The target is a PF14277 domain protein from Oscillospiraceae.

Target sequence: MEYDSFSEGIELGGLRTKNEIKILIGYLLSRLDTPLTREQLDEVICGEELANYFEMSQALSELADNGNVIIKENELIITDKGKKNSETLEHDIPFTVREKAFNAAVRLQTRLRRERENKIQIDRVEKGCNVTLSVVDADDEIMSVKLFVADYDQALAVKERFLEDPVRVYSNIVALLLA

Starting minibinder sequence: MSERERRRYAFLAALRENPDGPPGSSRLRRSARRRMPRLIERALEAEDPEALAKIDRLIDARADFLGEGPR

Structure prediction before any mutation:
């Protein structure tokens, strides 16, 4: 079948068919190495003016209801069934639209990772370093921990370990104190 | 007529009922969609098994992923 690149579809400022939105969602979830959260999907699709929020929400809900996507703890995971179907249908979306959305998602995830890394502060002090670790949930700081470590190499190790799973650190501290 | 054959003809009929597709489709996409019925017709007439398999996969994917298809 002959499919053309249709940058013209984007020109309608959020006037995309629900089917095209579903196909684009499936494409992104199939191609990205890191799962998108619902908020990240919203920013990519709506921020690039590819669909409005209501249409995107309905498309995603229908993909979850029919078993093509699983919504788990705010992460969006495409199933094997969804991946196969998406690959069959992805050419219904112009390549330039697919590429624009993919690149926006990668840039967003890179920026968010860097912003997460900025929630750690290392301060040199007289006999070592102080490391401040912040955990934020829904824009509220739920924990701030200040640790003294003997040198900068130890501070970096704390940073790297914290960034692997900050919520786990929070949960373990709470569990220890409430035990 | 088999269920597969019924689905193919229903898909063809749906494309003919809405040859331009949904509102907001680009001119180039509308042109490609308008050519699809003839491509399907020729595959059906020639009984080309490779082309028919591609049509079946497309119909299945649209039903499973998009919720489209004949009832």
């Amino acid at each position: 079948m002959e499919y053309d690149s249709f940058s013209e579809g984007i020109e309608l400022g959020g006037l995309r068919t629900k089917n095209e939105i579903k196909i684009l969602i499936g494409y992104l979830l199939s191609r990205l190495d890191t799962p998108l959260t619902r908020e990240q999907l919203d920013e990519v699709i709506c921020g690039e003016e590819l669909a409005n929020y209501f249409e995107m929400s309905q498309a995603l809900s229908e993909l979850a209801d029919n078993g093509n996507v699983i919504i788990k703890e705010n992460e969006l995971i495409i199933t094997d069934k969804g991946k196969k179907n998406s690959e069959t249908l992805e050419h219904d979306i112009p390549f330039t639209v697919r590429e624009k959305a993919f690149n926006a998602a990668v840039r967003l995830q890179t920026r968010l990772r860097r912003e997460r890394e900025n929630k750690i502060q290392i301060d040199r002090v007289e006999k070592g370093c102080n490391v401040t670790l912040s955990v934020v949930d829904a824009d509220d700081e739920i924990m701030s921990v200040k640790l003294f470590v003997a040198d900068y190499d130890q501070a970096l190790a704390v940073k790297e370990r914290f960034l692997e799973d900050p919520v786990r650190v929070y949960s373990n501290i709470v569990a220890l104190l409430l035990a | 007529m088999s269920e597969r054959e019924r689905r193919r003809y229903a898909f063809l009929a749906a494309l003919r009922e809405n040859p331009d597709g949904p509102p907001g489709s680009s001119r180039l996409r509308r042109s490609a969609r308008r050519r699809m019925p003839r491509l399907i017709e020729r595959a059906l007439e020639a009984e080309d098994p490779e082309a028919l398999a591609k049509i079946d996969r497309l119909i299945d994917a649209r039903a499973d992923f998009l919720g489209e298809g004949p009832r």

All structures and outcomes here are computed rather than measured, and each ranking reflects how a structure prediction model rates that mutant's interface.

Q: The binder's A61, in helix 3, rests against the target's N85, T88 and L89. What does A61G do?

A: The mutant ranks worse than the starting design, and the model cannot place it on the target with confidence. Glycine removes the methyl group that fills this spot and makes a helix more flexible, and either effect could account for the loss.

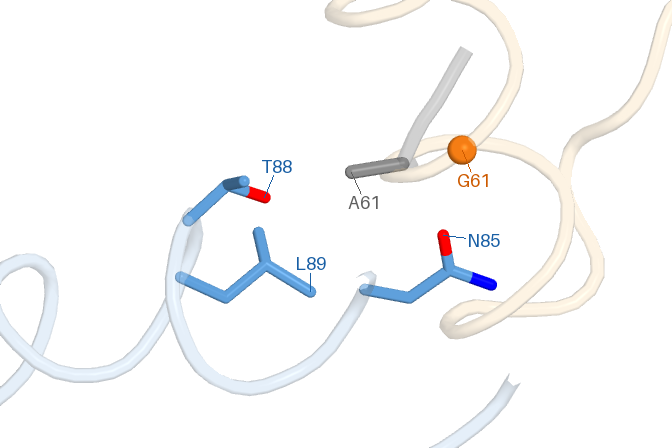
A61G is shown with target N85, T88 and L89, with the old side chain in gray, the new residue in orange and the target's residues in blue. Dashes in these pictures mark polar contacts in a single prediction; the discussion ignores those that don't recur across predictions.

Q: Binder R27, in helix 2, grazes the target's E8, while binder L58, in helix 3, brushes the target's T88 and L89. How does R27Y/L58E fare?

A: It ranks worse and is dropped. No reliable binding position emerges. A charge near the target's nonpolar L89 may be unfavorable, or the binder's fold may suffer, but neither substitution can be singled out.

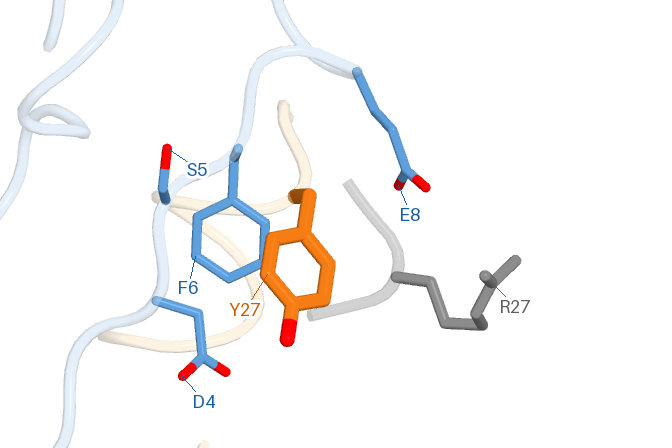
R27Y is overlaid on the earlier pose, near target D4, S5, F6 and E8.

Q: L66, in the binder's helix 3, lies against target N19, K22, I23 and L89, and its backbone hydrogen-bonds to that lysine. What follows from L66E?

A: The ranking is worse, and the predicted complex becomes uncertain. Glutamate could in principle pair with the target's K22, but burying a charge beside I23 and L89 probably costs more than that would return.

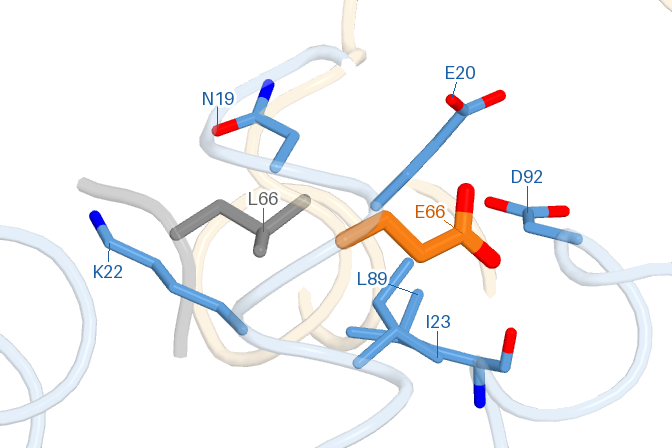
L66E is overlaid on the earlier pose, among target N19, K22, I23 and L89.

Q: Binder F65, in helix 3, sits in a pocket of target K22, I23, L63, N68, G82, N85, S86 and L89, with a backbone hydrogen bond to N66. Binder A61 meets target N85, T88 and L89. How does A61T/F65M compare?

A: This pair ranks worse, with no dependable placement. Methionine may fill the pocket less well than a flat ring, and branched threonine may crowd the target or strain the helix. Their effects cannot be separated.

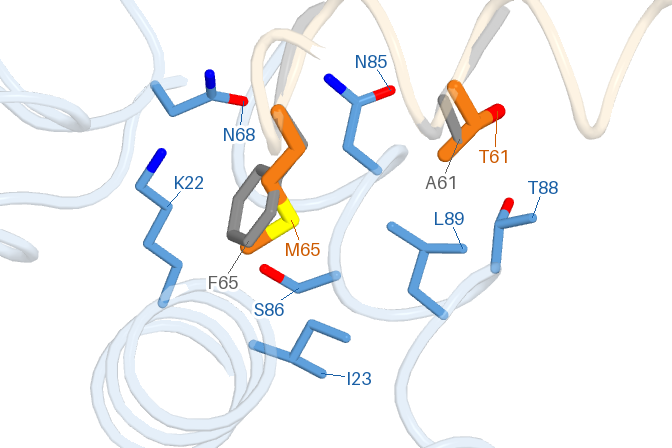
A61T/F65M is shown with target K22, I23, N68, N85, S86, T88 and L89.

Q: What happens when A61Q alone replaces the binder's alanine facing target N85, T88 and L89?

A: The mutant ranks far worse, and the model finds no convincing way to dock it. Together with the glycine result, this suggests a tight space that rewards a methyl group but cannot take a long polar side chain.

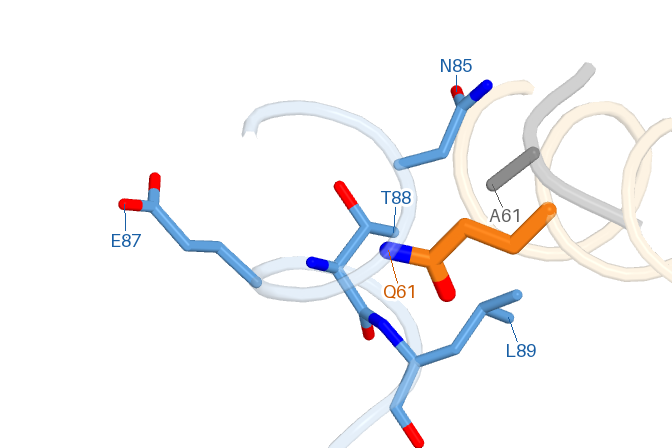
A61Q is overlaid on the earlier pose, beside target N85, E87, T88 and L89.

Q: P70, in the binder's tail, has no consistent contact with the target. Does P70R matter?

A: It ranks worse, so the starting design remains the best design so far. The mutant's placement is uncertain, and the contacts do not explain why.

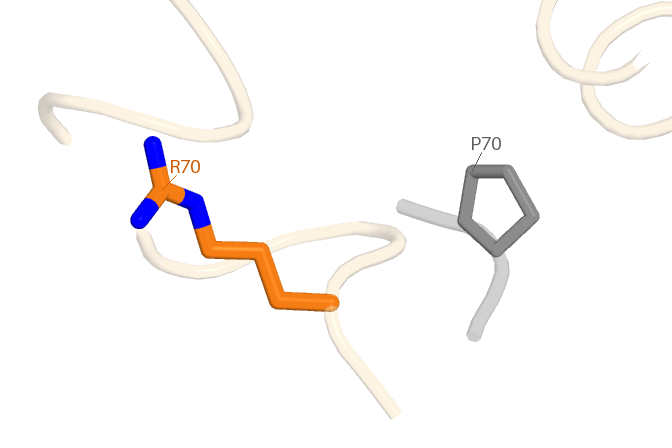
P70R is overlaid on the earlier pose, with no target residue close enough to draw.

Q: Neither the binder's loop residue S25 nor its helix 2 residue M36 keeps a contact with the target. What does S25F/M36A do?

A: It ranks better and becomes the best design so far. The new F25 leans on the target's E20, while A36 makes no steady contact. The binder shifts, so that its L28 meets target P94 and its R29 loses a salt bridge to target E20. The added packing may help, but so might a change within helix 2, and neither substitution earns the credit alone.

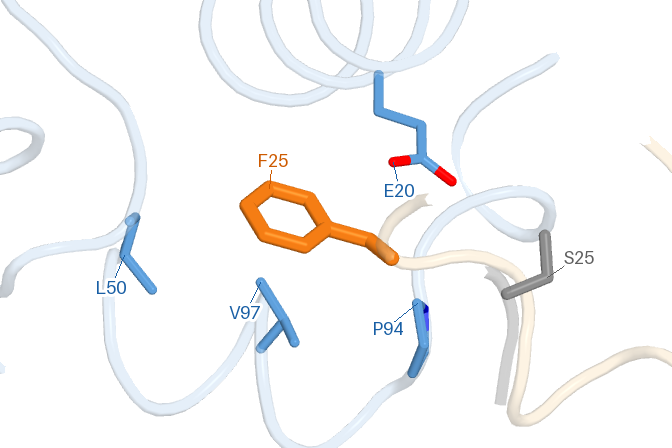
S25F is shown near target E20, L50, P94 and V97, with the old binder overlaid on the new pose.

Q: In this design, binder loop residue S26 hydrogen-bonds to target R16 and, through its backbone, to target E20. Binder A61 still faces target N85, T88 and L89. How does S26D/A61L rank?

A: Far worse, and no trustworthy complex is predicted. Leucine probably overfills the space at position 61, as glutamine seems to, though an aspartate near the target's acidic E20 could also contribute.

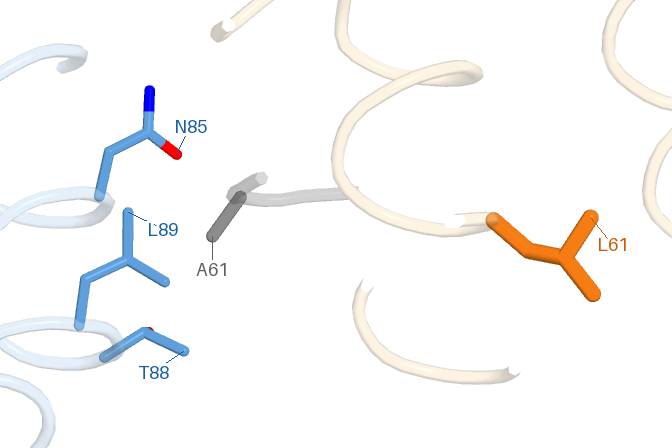
A61L is overlaid on the earlier pose, against target N85, T88 and L89.

Q: Binder L58 skims target T88 and L89, and binder L66 nestles against target N19, K22, I23 and L89. What comes of L58E/L66Q?

A: The mutant ranks worse and has no clear binding position. Both substitutions trade leucine for a polar residue. Lost hydrophobic packing at position 66 would agree with L66E, but L58E also appears in an earlier mutant that ranks worse.

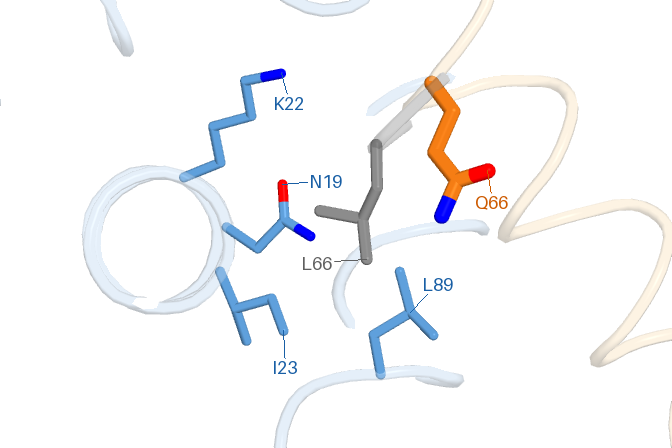
L66Q is overlaid on the earlier pose, among target N19, K22, I23 and L89.

Q: L28, in the binder's helix 2, touches the target's P94. What is the effect of L28F?

A: The ranking is about the same, so leucine stays. The binder shifts and phenylalanine meets the same proline, which suggests that either hydrophobic side chain can serve here.

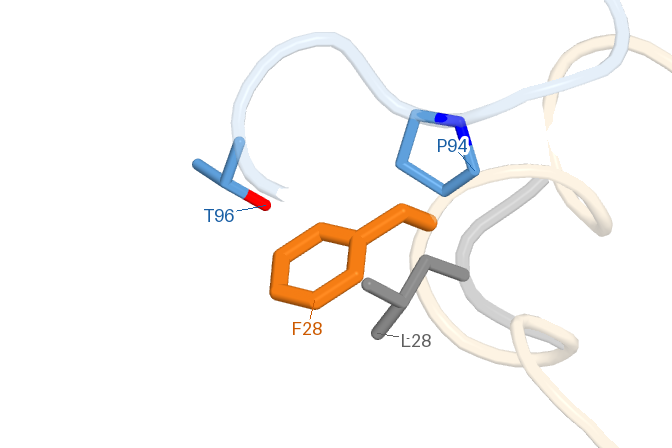
L28F is shown with target P94 and T96.

Q: In the binder's loop, F25 leans on target E20, and S26 hydrogen-bonds to target R16 and E20. How does F25S/S26P fare?

A: It ranks about level with the best design so far and is not kept. The restored S25 has no steady contact, and P26 only grazes target R16 and E20. As the binder moves, its R29 regains the salt bridge to target E20 and its F65 loses its packing against target I23. Gains and losses may cancel, and F25 appears dispensable in this setting.

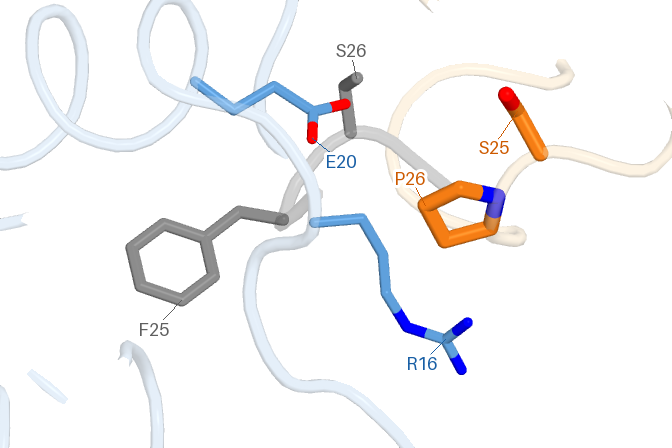
F25S/S26P is shown near target R16 and E20, with the old binder overlaid on the new pose.

Q: Binder D64, in helix 3, lies against target K81, and its backbone hydrogen-bonds to target N66 and N68. What does D64F do?

A: The result is a worse ranking. The backbone bonds survive, but the contact with target K81 goes, and a shift takes binder L28 away from target P94. A large nonpolar ring seems poorly suited to this polar patch.

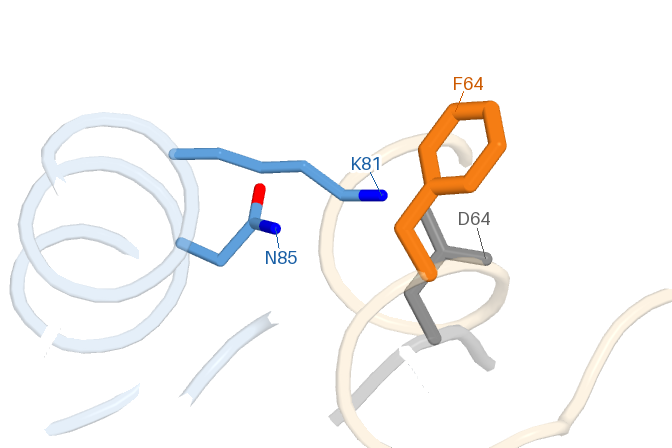
D64F is shown with target K81 and N85.

Q: What if D64S replaces that same binder aspartate beside target K81?

A: The ranking is essentially unchanged, and aspartate stays. Serine keeps the backbone bonds and adds a hydrogen bond to target N85, while a shift separates binder L28 from target P94 and binder F65 from target G82. Compared with D64F, this suggests that being small and polar matters more here than being charged.

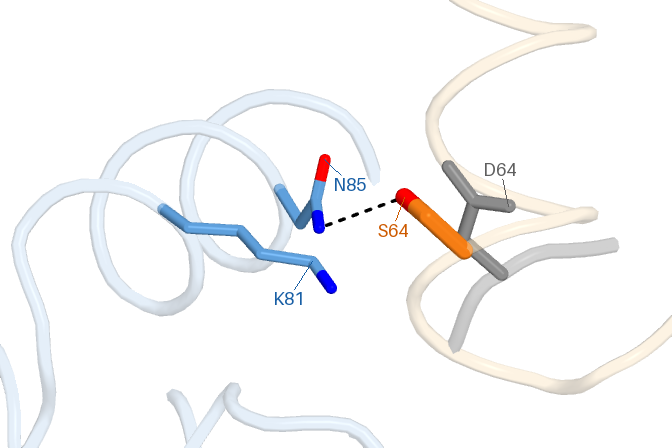
D64S is shown with target K81 and N85.

Q: P22, in a loop of the binder, holds no regular contact with the target. How does P22K rank?

A: About the same, so proline is retained. Lysine finds no lasting partner on the target either, which probably explains why the added charge makes so little difference.

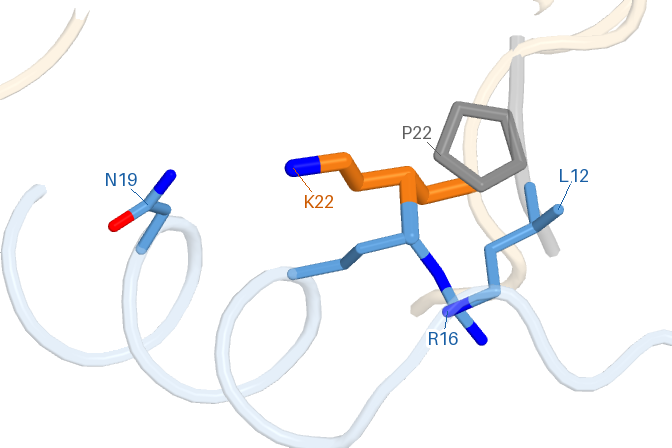
P22K is shown near target L12, R16 and N19.

Q: Binder L28 rests on target P94, and binder L66 sits against target N19, K22, I23 and L89. What is the effect of L28Y/L66S?

A: The mutant ranks far worse, and the model cannot settle on a position for it. Since position 28 tolerates the ring of phenylalanine, the likelier cause is that small, polar serine gives up leucine's hydrophobic packing at position 66. That fits the mutants carrying L66E and L66Q, though a cost from tyrosine cannot be ruled out.

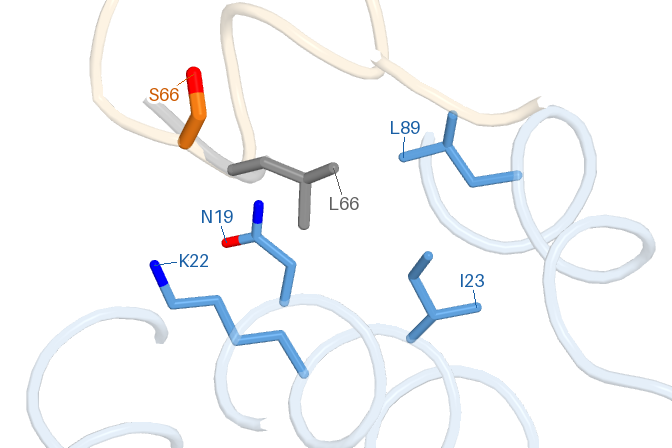
L66S is overlaid on the earlier pose, among target N19, K22, I23 and L89.

Q: In the best design so far, R29 in helix 2 makes only glancing contact with the target's H91 and D92. How does R29E compare?

A: It ranks far better and is carried forward. Glutamate settles against target F95 and hydrogen-bonds to its backbone. The binder repositions, bringing its P22, F25 and L58 against target E20, D92 and T88 respectively, while its L28 leaves target P94. Target F95 lies at the start of a helix, where free backbone NH groups welcome a carboxylate. That likely explains why glutamate suits the site, even with the target's acidic D92 nearby.

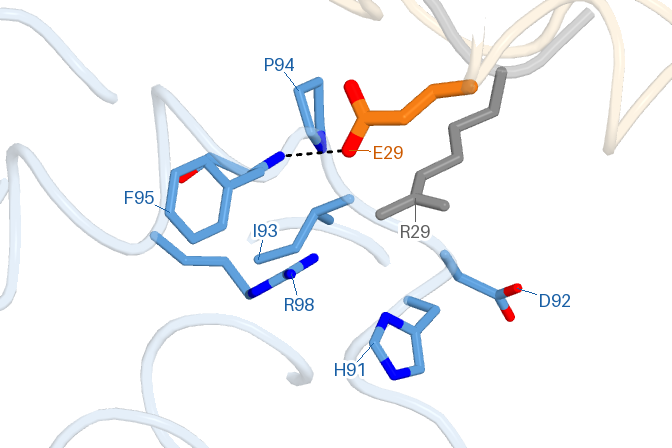
R29E is shown with target H91, D92, I93, P94, F95 and R98.

Q: P37, in the binder's helix 2, makes no lasting contact with the target. What follows from P37I?

A: The mutant ranks better and becomes the best design so far. Isoleucine makes no steady contact either, and binder P22 and L58 lose their packing against target E20 and T88, so the contacts do not explain the gain. Proline interrupts a helix's hydrogen bonding, and replacing it may steady the helix that carries E29.

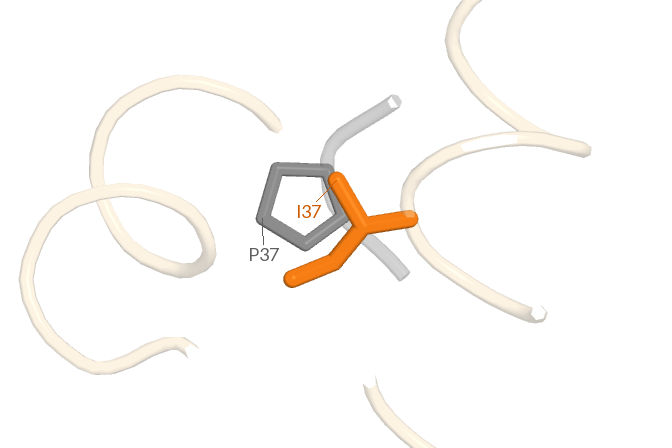
P37I is shown, with no target residue close enough to draw.

Q: Binder R62, in helix 3, rests on target L89 and forms a salt bridge with target D92. What does R62V do?

A: It ranks far worse, leaving the model unsure where the binder sits. Valine cannot form the salt bridge, has less reach and is less favorable in a helix, all plausible reasons for the drop.

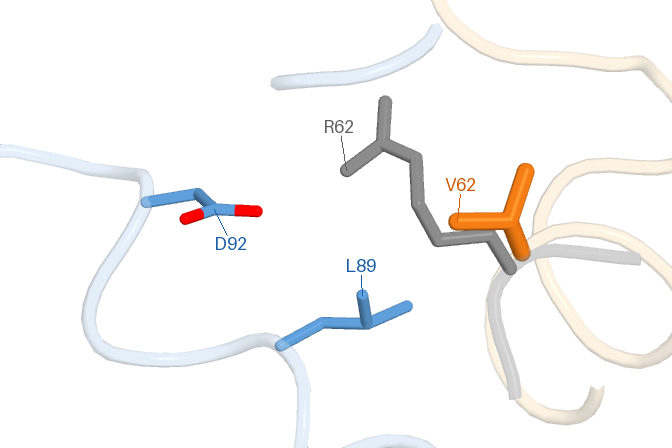
R62V is shown with target L89 and D92.

The best design overall carries S25F/R29E/M36A/P37I. It ranks far better than the starting design, and its interface is predicted with confidence.

Final sequence: MSERERRRYAFLAALRENPDGPPGFSRLERSARRRAIRLIERALEAEDPEALAKIDRLIDARADFLGEGPR

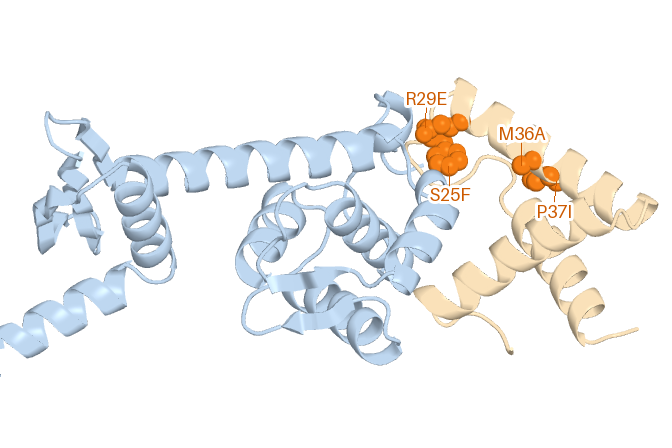
The whole final complex is shown with the target in pale blue, the binder in pale orange and the side chains that differ from the start as orange spheres.

The predictions favor a binder that anchors on this target through helix 3. Binder F65 fills the pocket between the target's K22 and I23 and its N85 and L89, although its only replacement comes paired with another substitution. Beside it, the model prefers hydrophobic leucine at position 66, alanine in the tight space at 61, and arginine at 62 to pair with target D92. Binder position 64 hydrogen-bonds through its backbone and accepts a small polar side chain, either aspartate or serine.

Away from that anchor, the largest predicted gain comes from glutamate at binder position 29, which reaches the backbone of target F95. In the final complex, binder F25 covers the neighboring target D92, I93 and P94, though its own contribution is not isolated. Isoleucine is favored over proline at binder position 37, possibly for the sake of the fold.

The predictions disfavor glycine or side chains larger than alanine's at binder position 61, polar or charged residues at 66, a bulky ring at 64, and loss of the arginine at 62. Positions with no steady target contact can still move the ranking either way, as P37I and P70R show.